The binder covers a mostly helical surface of a DUF2695 domain-containing protein from Bacteroidota, where leucine and phenylalanine side chains lie among charged and polar ones. Nothing here has been tested at the bench: structures and effects on binding are all model predictions.

Target sequence: MPPKEEKQQRRQLHKERAQKDKMEFLRNLPLAQQTITDLFDNLDSELEFNGCEHDYTLTDRFLALQEIKLTDQMIEWFQDNGGYCDCEILWNIEEKFE

Starting nanobody sequence: EVQLVESGGGLVQPGGSLRLSCAASGSILNVFGYAWYRQAPGKGRELVAGIFSSGYANYADSVKGRFTISRDNAKNTLYLQMNSLRPEDTAVYYCAFYLHSPGIPAAEEYWGQGTLVTVSS

Co-folded model of the target and the binder:
């Protein structure tokens, strides 16, 4: 295989793996995807208004109006994705949905 | 003892409008969010609209563009403007206030008794 075609094949394999990884990420969400994207929009407004207490206070408030309890499973998922507080959920996790 | 009282329900024809109000009988501090829920006969309760202290509002897909949640800060009253009403909007509508008092670990909820909205020709 010529080096040029070998390089192009490697790039294609990386693209296919990235697509698979994103599809798997979206299939294993702890909440409906729309609920999570709504959370990001809510946190953008609520953090500006209330600030961050370096915990999940604002996330818990958002979920409460959805009649959803903030579970240990959800917190583990947030932390696995870099979200250890309301600020980090917005800063680190939202970009994974872009 | 604080009570929430809904009003503004009634009988209306399809395509009509109603404005629901929810007033507190006393002072409630530390409210972070407000919501309207509804329950049709034989169905579970569902969120219609919510609004947070920041002004962020969200709506059920079934009411987007037709209903508007709002607050009157001077009167401490929650409203739901319902336009272009449909028979499937028939339900008992409830308001809820959500608060988080200092020193209390869990969020607290106050609920009204409900106001009936009937949409029928």
């Amino acid at each position: 295989m010529p080096p040029k075609e070998e390089k192009q094949q490697r790039r294609q394999l990386h693209k296919e793996r990235a697509q698979k990884d994103k599809m798997e990420f979206l299939r294993n969400l702890p909440l409906a995807q729309q609920t999570i994207t709504d959370l990001f929009d809510n946190l953008d407004s609520e953090l500006e208004f209330n600030g961050c207490e370096h915990d999940y206070t604002l996330t818990d408030r958002f979920l409460a109006l959805q009649e959803i309890k903030l579970t240990d499973q959800m917190i583990e998922w947030f932390q696995d994705n870099g979200g250890y507080c309301d600020c980090e959920i917005l800063w680190n996790i939202e970009e994974k949905f872009e | 003892e604080v009570q929430l009282v809904e009003s503004g329900g009634g009988l209306v024809q399809p395509g009509g409008s109603l404005r629901l109000s929810c007033a507190a009988s006393g002072s409630i501090l530390n409210v972070f969010g407000y919501a309207w829920y509804r329950q049709a006969p034989g169905k579970g309760r569902e969120l219609v609209a919510g609004i947070f202290s920041s002004g962020y509002a969200n709506y059920a897909d079934s009411v987007k563009g037709r209903f508007t949640i709002s607050r009157d800060n001077a009167k401490n009253t929650l409203y739901l403007q319902m336009n272009s009403l449909r028979p499937e909007d028939t339900a008992v509508y409830y308001c809820a206030f959500y608060l988080h008092s200092p020193g209390i670990p869990a969020a607290e909820e106050y609920w009204g008794q409900g106001t009936l909205v009937t949409v029928s020709s």

Residues are numbered sequentially along each chain, not by an antibody scheme. Each mutant is made from and compared with the working design, the best so far.

## Mutant 1: Y98F

The binder's Tyr98, in CDR3, rests against the target's Leu65. What happens when Y98F removes its hydroxyl?

Predicted affinity increases, and this becomes the working design. Phe98 contacts target Ala64 and Leu65, while binder Ala35 meets Leu65 and binder His100 hydrogen-bonds to target Arg61. A plain ring probably suits this nonpolar patch better.

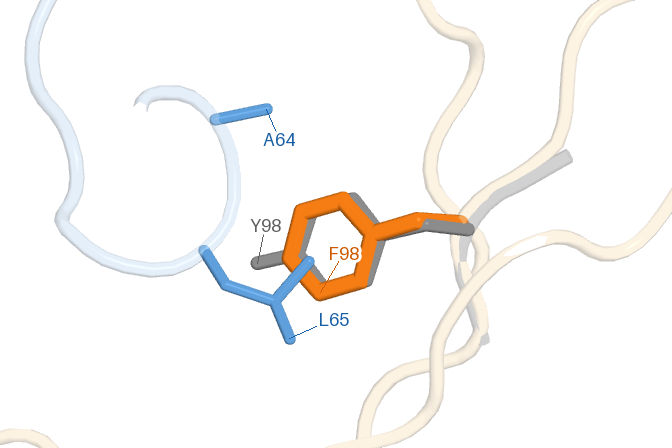
Y98F beside Ala64 and Leu65, with the old side chain gray, the new one orange and target residues blue. In every panel, a dashed line is a polar contact in that particular model; the description keeps to bonds found in a majority of the models.

## Mutant 2: F98E

Phe98 now lies against the target's Ala64 and Leu65. How does a carboxylate fare there, with F98E?

Computed binding goes down sharply, and Phe98 stays. The model cannot place the mutant reliably; burying a charge against nonpolar side chains is probably costly.

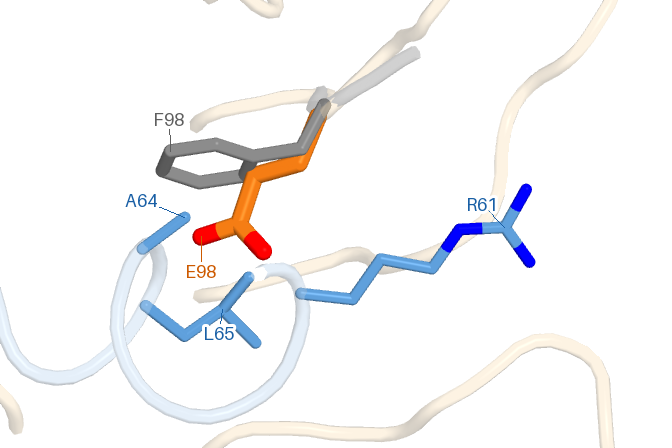
F98E overlaid on the earlier pose, near target Arg61, Ala64 and Leu65.

## Mutant 3: S53W/N58R

In CDR2, Ser53 grazes the target's Glu46, Phe49 and Asn50, and Asn58 just reaches its Gln66. What do the larger side chains of S53W/N58R bring?

The mutant is far less likely to bind, by the model, and is dropped. No dependable complex emerges. Crowding is plausible, but either mutation could be responsible.

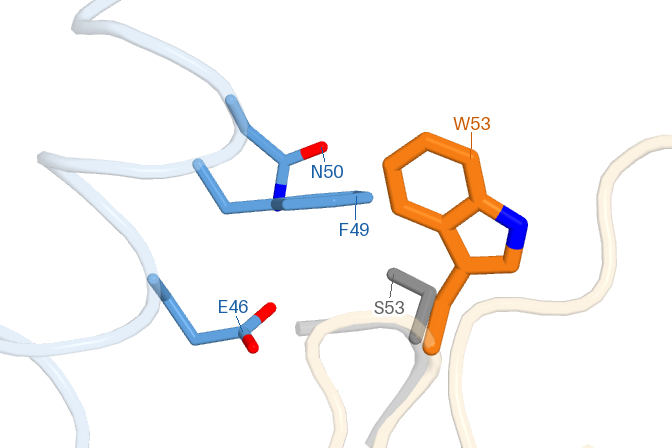
S53W overlaid on the earlier pose, near target Glu46, Phe49 and Asn50.

## Mutant 4: V31I/N58L

Val31 in CDR1 has no lasting target contact, and Asn58 only brushes the target's Gln66. Does V31I/N58L change anything?

Predicted affinity is higher, and both mutations are kept. Binder Leu58 settles against target Phe62 and Gln66, while Ile31 still has no steady partner. Binder Ser53 gains contact with target Phe49, and Phe98 loses target Ala64. The leucine's packing is a plausible explanation, though it is not tested alone.

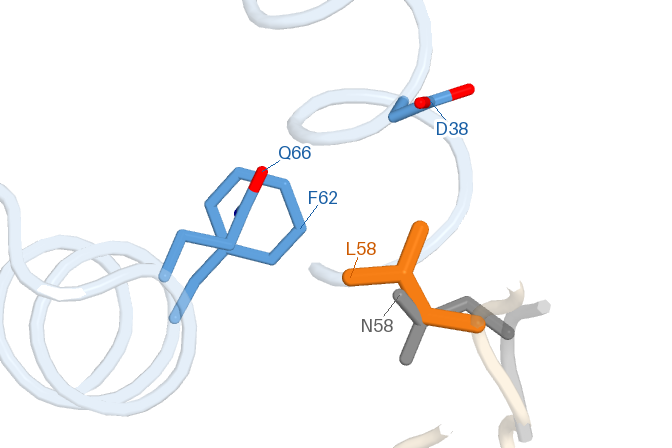
N58L with target Asp38, Phe62 and Gln66.

## Mutant 5: F32V/E108K

Phe32 in CDR1 leans on the target's Arg61 and Leu65, whereas Glu108 in CDR3 makes no stable contact. What follows from F32V/E108K?

Predicted affinity decreases, so the working design stands. Val32 keeps Arg61 but loses Leu65, which binder Leu47 now touches. Losing the ring may matter, but so may the charge reversal.

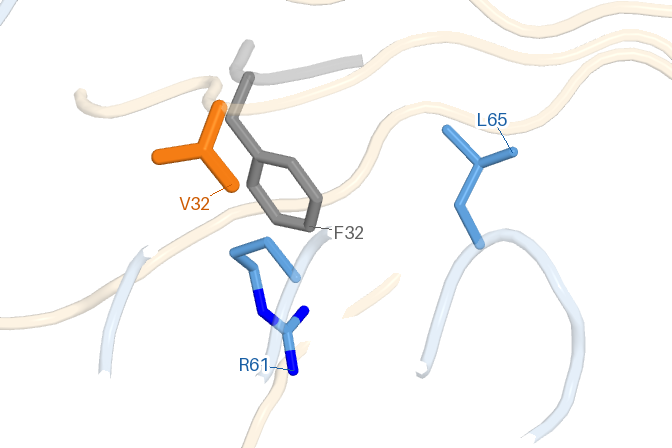
F32V with target Arg61 and Leu65.

## Mutant 6: Y34W/G50L/S54L/Y56M

Binder Tyr34 and Gly50 skim the target's Leu65. In CDR2, Ser54 hydrogen-bonds to target Glu46 and also touches Ser45 and Phe49, while Tyr56 bonds to the backbone of target Asp38 and covers Asp41 and Asn42. How does Y34W/G50L/S54L/Y56M fare?

It is predicted to be severely damaging and is discarded. The model finds no convincing arrangement. Leucine cannot replace the serine's side-chain hydrogen bonding, which is one possible cause among four changes.

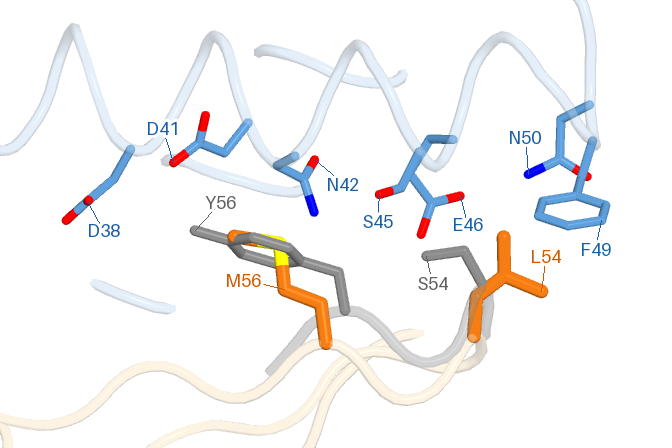
S54L and Y56M near target Asp38, Asp41, Asn42, Glu46 and Phe49.

## Mutant 7: G33P

Gly33 in CDR1 makes only glancing contact with the target's Leu65. What does stiffening the loop with G33P do?

Computed binding goes down, and the proline is not kept. Pro33 does contact target Arg61, so the contacts alone do not explain the loss; its ring may restrict the backbone unfavorably.

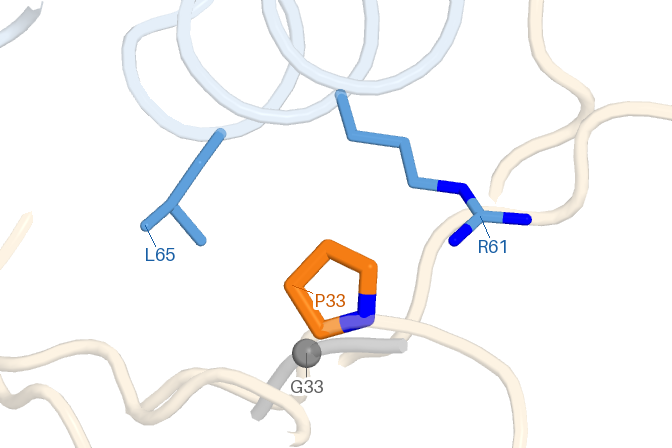
G33P with target Arg61 and Leu65.

## Mutant 8: F32V/G33D/Y56F/E109K

Binder Phe32 still touches target Arg61 and Leu65, and Gly33 grazes Leu65. Tyr56 engages target Asp38, Asp41 and Asn42, while Glu109 in CDR3 has no steady partner. What is the net effect of F32V/G33D/Y56F/E109K?

Computed binding goes up, and all four enter the working design. Asp33 forms a salt bridge with Arg61, despite lying near the target's like-charged Glu46. Val32 retains only Arg61. Phe56 loses the Asp38 hydrogen bond and adds target Ser45, and Lys109 brushes target Ala64 and Glu67. Elsewhere in the binder, Leu47 meets Leu65 and Ser53 hydrogen-bonds to Arg61. The polar pairing around Arg61 may drive the gain, but no mutation can claim it alone.

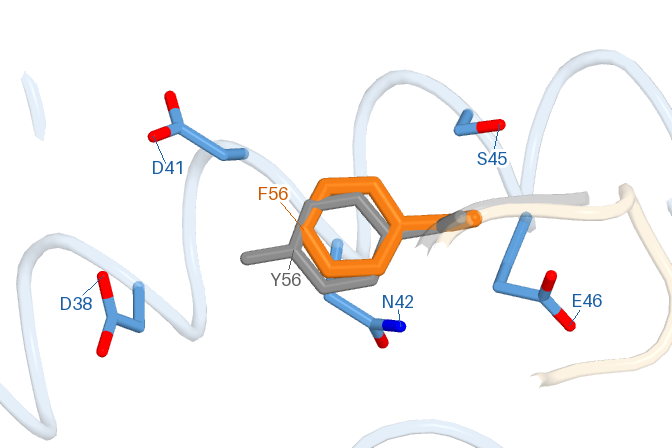
Y56F with target Asp38, Asp41, Asn42, Ser45 and Glu46.

## Mutant 9: Y34R

Tyr34 in CDR1 hardly reaches the target's Leu65. Does the positive charge of Y34R matter?

Predicted affinity is about the same, and Tyr34 stays. Arg34 is equally peripheral. Binder Asp33 and Ser53 lose their bonds to target Arg61, and Phe98 loses Leu65. These losses do not explain the level result, a warning against trusting any single modelled contact.

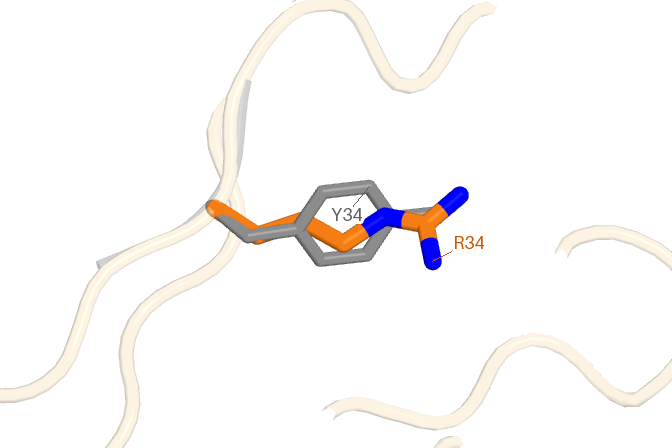
Y34R, with no target residue close enough to draw.

## Mutant 10: S54W/F98E

Binder Ser54 now hydrogen-bonds to the target's Ser45 and Glu46 beside Phe49, and Phe98 rests on target Leu65. Where does S54W/F98E lead?

Predicted affinity is much lower, and neither mutation is kept. Trp54 touches the target's Asn42, Glu46, Leu58 and Arg61, but makes none of the serine's hydrogen bonds. Glu98 lies against target Ala64 and Leu65, and a new salt bridge from Lys109 to target Glu67 does not compensate. F98E is already very costly alone, so the tryptophan's share is uncertain.

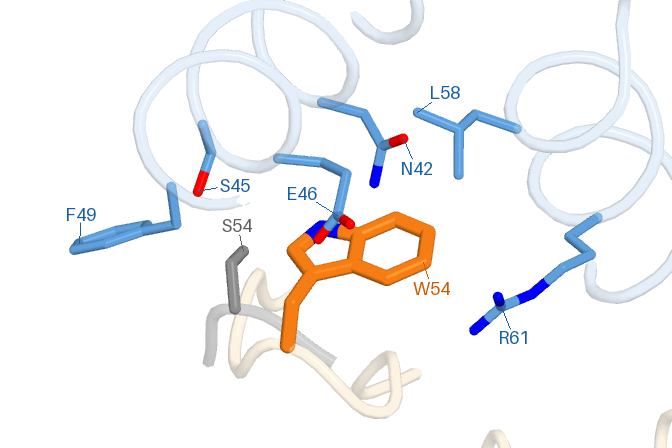
S54W among target Asn42, Ser45, Glu46, Phe49, Leu58 and Arg61.

## Mutant 11: V32W/S53K/S54N/F98I

Binder Val32 touches target Arg61, and Phe98 target Leu65. Between them, Ser53 and Ser54 hydrogen-bond to the target's Ser45, Glu46 and Arg61. What comes of V32W/S53K/S54N/F98I?

Predicted affinity decreases steeply, leaving the working design as it is. Trp32 holds Arg61 and Asn54 still bonds to Ser45 and Glu46, but Lys53 loses the serine's hydrogen bonds and Ile98 scarcely reaches Leu65. Weaker packing and a lysine beside Arg61 may both contribute.

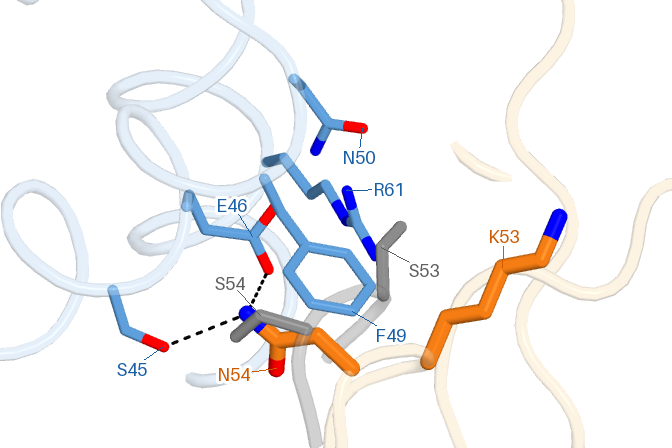
S54N and S53K with target Ser45, Glu46, Phe49, Asn50 and Arg61.

## Mutant 12: F56Y

Phe56 in CDR2 lies across the target's Asp41, Asn42 and Ser45. What happens when F56Y restores the hydroxyl?

The mutation is predicted to be tolerated, with no clear gain, so Phe56 remains. Tyr56 touches the same residues, suggesting that the ring matters more than its tip.

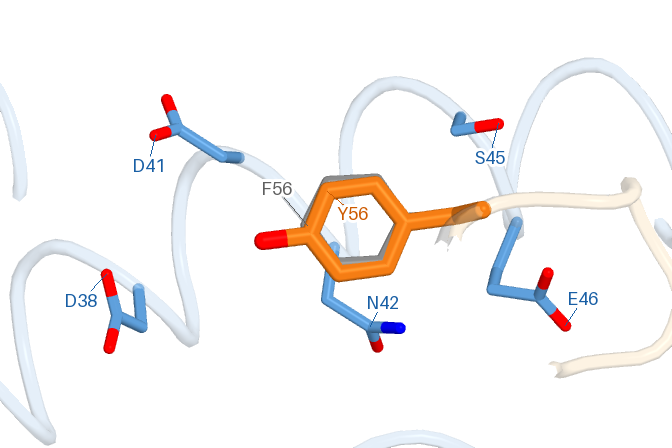
F56Y with target Asp38, Asp41, Asn42, Ser45 and Glu46.

## Mutant 13: Y34K/L99A

Binder Tyr34 skims the target's Leu65, and Leu99 in CDR3 has no persistent contact. How does the complex respond to Y34K/L99A?

Computed binding holds steady, and the pair is not adopted. Lys34 still only skims Leu65 and Ala99 gains no partner, so probably little changes at the interface.

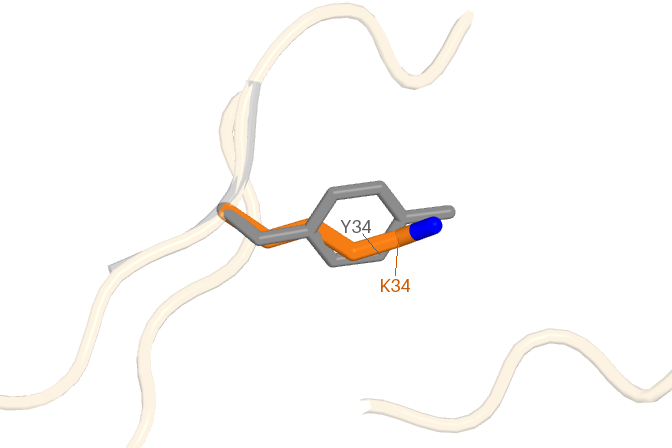
Y34K, with no target residue near enough to show.

## Mutant 14: K109G

Lys109 in CDR3 lightly touches the target's Ala64 and Glu67. What if K109G removes the side chain?

Predicted affinity hardly moves, and Lys109 stays. Gly109 has no steady contact, while binder Ala106 picks up target Asp60 and Arg61. Target Leu65 gains binder Asp33 and loses Leu47. The lysine appears dispensable.

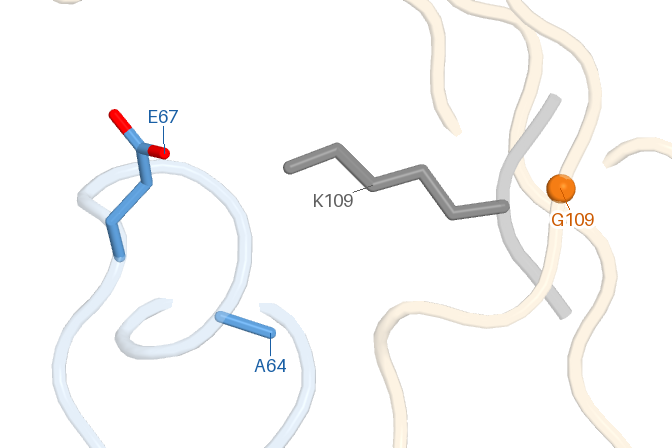
K109G with target Ala64 and Glu67.

## Mutant 15: Y34K/A57T/L99A/S101L

Binder Tyr34 grazes target Leu65; Ala57 in CDR2 and Leu99 and Ser101 in CDR3 lack stable contacts. What does Y34K/A57T/L99A/S101L add up to?

By the model, the mutant is about as likely to bind as the working design, which is retained. No new side chain gains a contact, probably because all sit outside the interface's core.

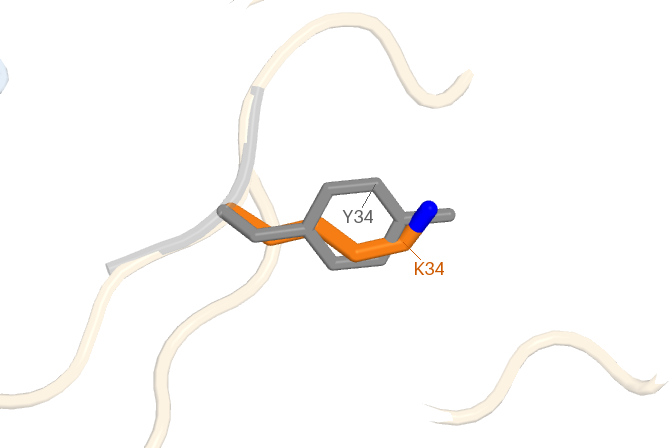
Y34K, with no target residue within drawing range.

## Mutant 16: V32I/I51T/F52S/F56L

In CDR2, Phe52 spans the target's Glu46, Phe62 and Leu65, Ile51 brushes Leu65, and Phe56 covers target Asp41, Asn42 and Ser45. Binder Val32 meets target Arg61. How does V32I/I51T/F52S/F56L turn out?

Computed binding goes far down, and the mutant is set aside. No trustworthy complex is predicted. Losing two aromatic rings is a likely cause, although neither loss is isolated.

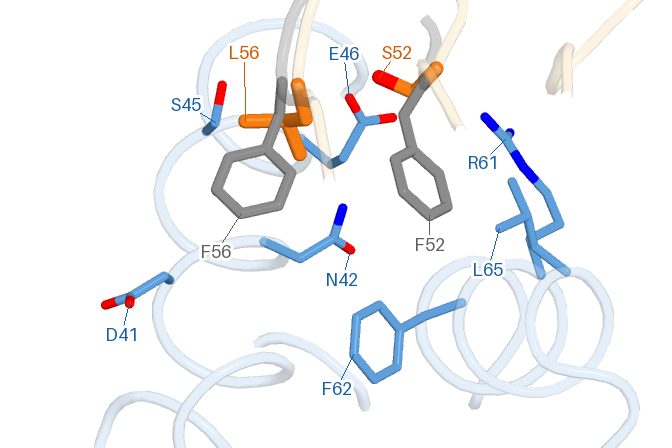
F56L and F52S overlaid on the earlier pose, near target Asp41, Asn42, Glu46, Phe62 and Leu65.

## Mutant 17: S54W/F98P

Binder Ser54 bonds to the target's Ser45 and Glu46, and Phe98 sits against target Leu65. What does S54W/F98P do?

The pair is predicted to be highly damaging and is rejected. The model cannot settle on a placement. Tryptophan may disrupt the hydrogen bonds, while proline removes the aromatic ring and may distort the backbone.

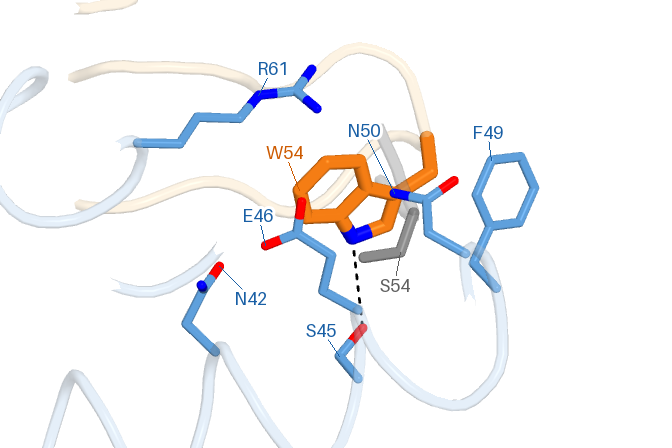
S54W with target Asn42, Ser45, Glu46, Phe49, Asn50 and Arg61.

## The final design

The best design is mutant 8, carrying V31I/F32V/G33D/Y56F/N58L/Y98F/E109K. Its predicted affinity is far higher than the starting nanobody's, and its interface is modelled with confidence.

Final sequence: EVQLVESGGGLVQPGGSLRLSCAASGSILNIVDYAWYRQAPGKGRELVAGIFSSGFALYADSVKGRFTISRDNAKNTLYLQMNSLRPEDTAVYYCAFFLHSPGIPAAEKYWGQGTLVTVSS

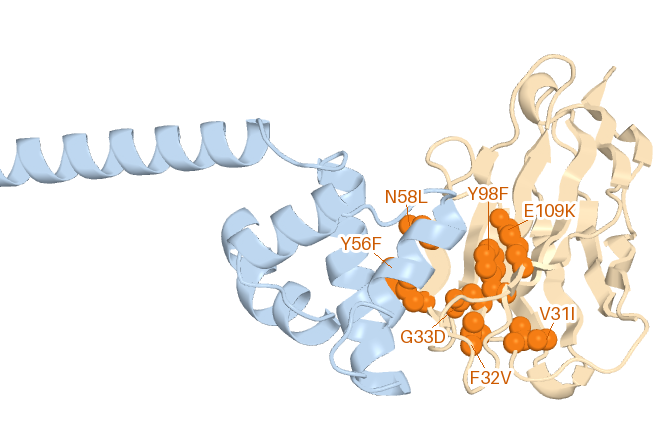
The final complex, with the target pale blue, the binder pale orange and side chains that differ from the start as orange spheres.

## What this target wants

The predictions favor nonpolar cover for the target's Leu65, supplied by binder Ala35, Leu47, Phe52 and Phe98. Nearby, framework Tyr37 hydrogen-bonds to that leucine's backbone, and framework Arg45 pairs with target Glu67. Binder position 56 accepts phenylalanine or tyrosine, and a leucine at 58 lies against target Asp38 and Gln66.

Around the target's Ser45, Glu46 and Arg61, the favored design uses small polar side chains: serines at binder positions 53 and 54, and aspartate at 33. Binder positions 34, 57, 99, 101 and 109 tolerate the substitutions tried.

The clearest things to avoid in the binder are glutamate at 98 and proline at 33. On the evidence of combined mutations, the predictions also disfavor larger side chains at 53 and 54, and the loss of aromatic rings at 52, 56 and 98.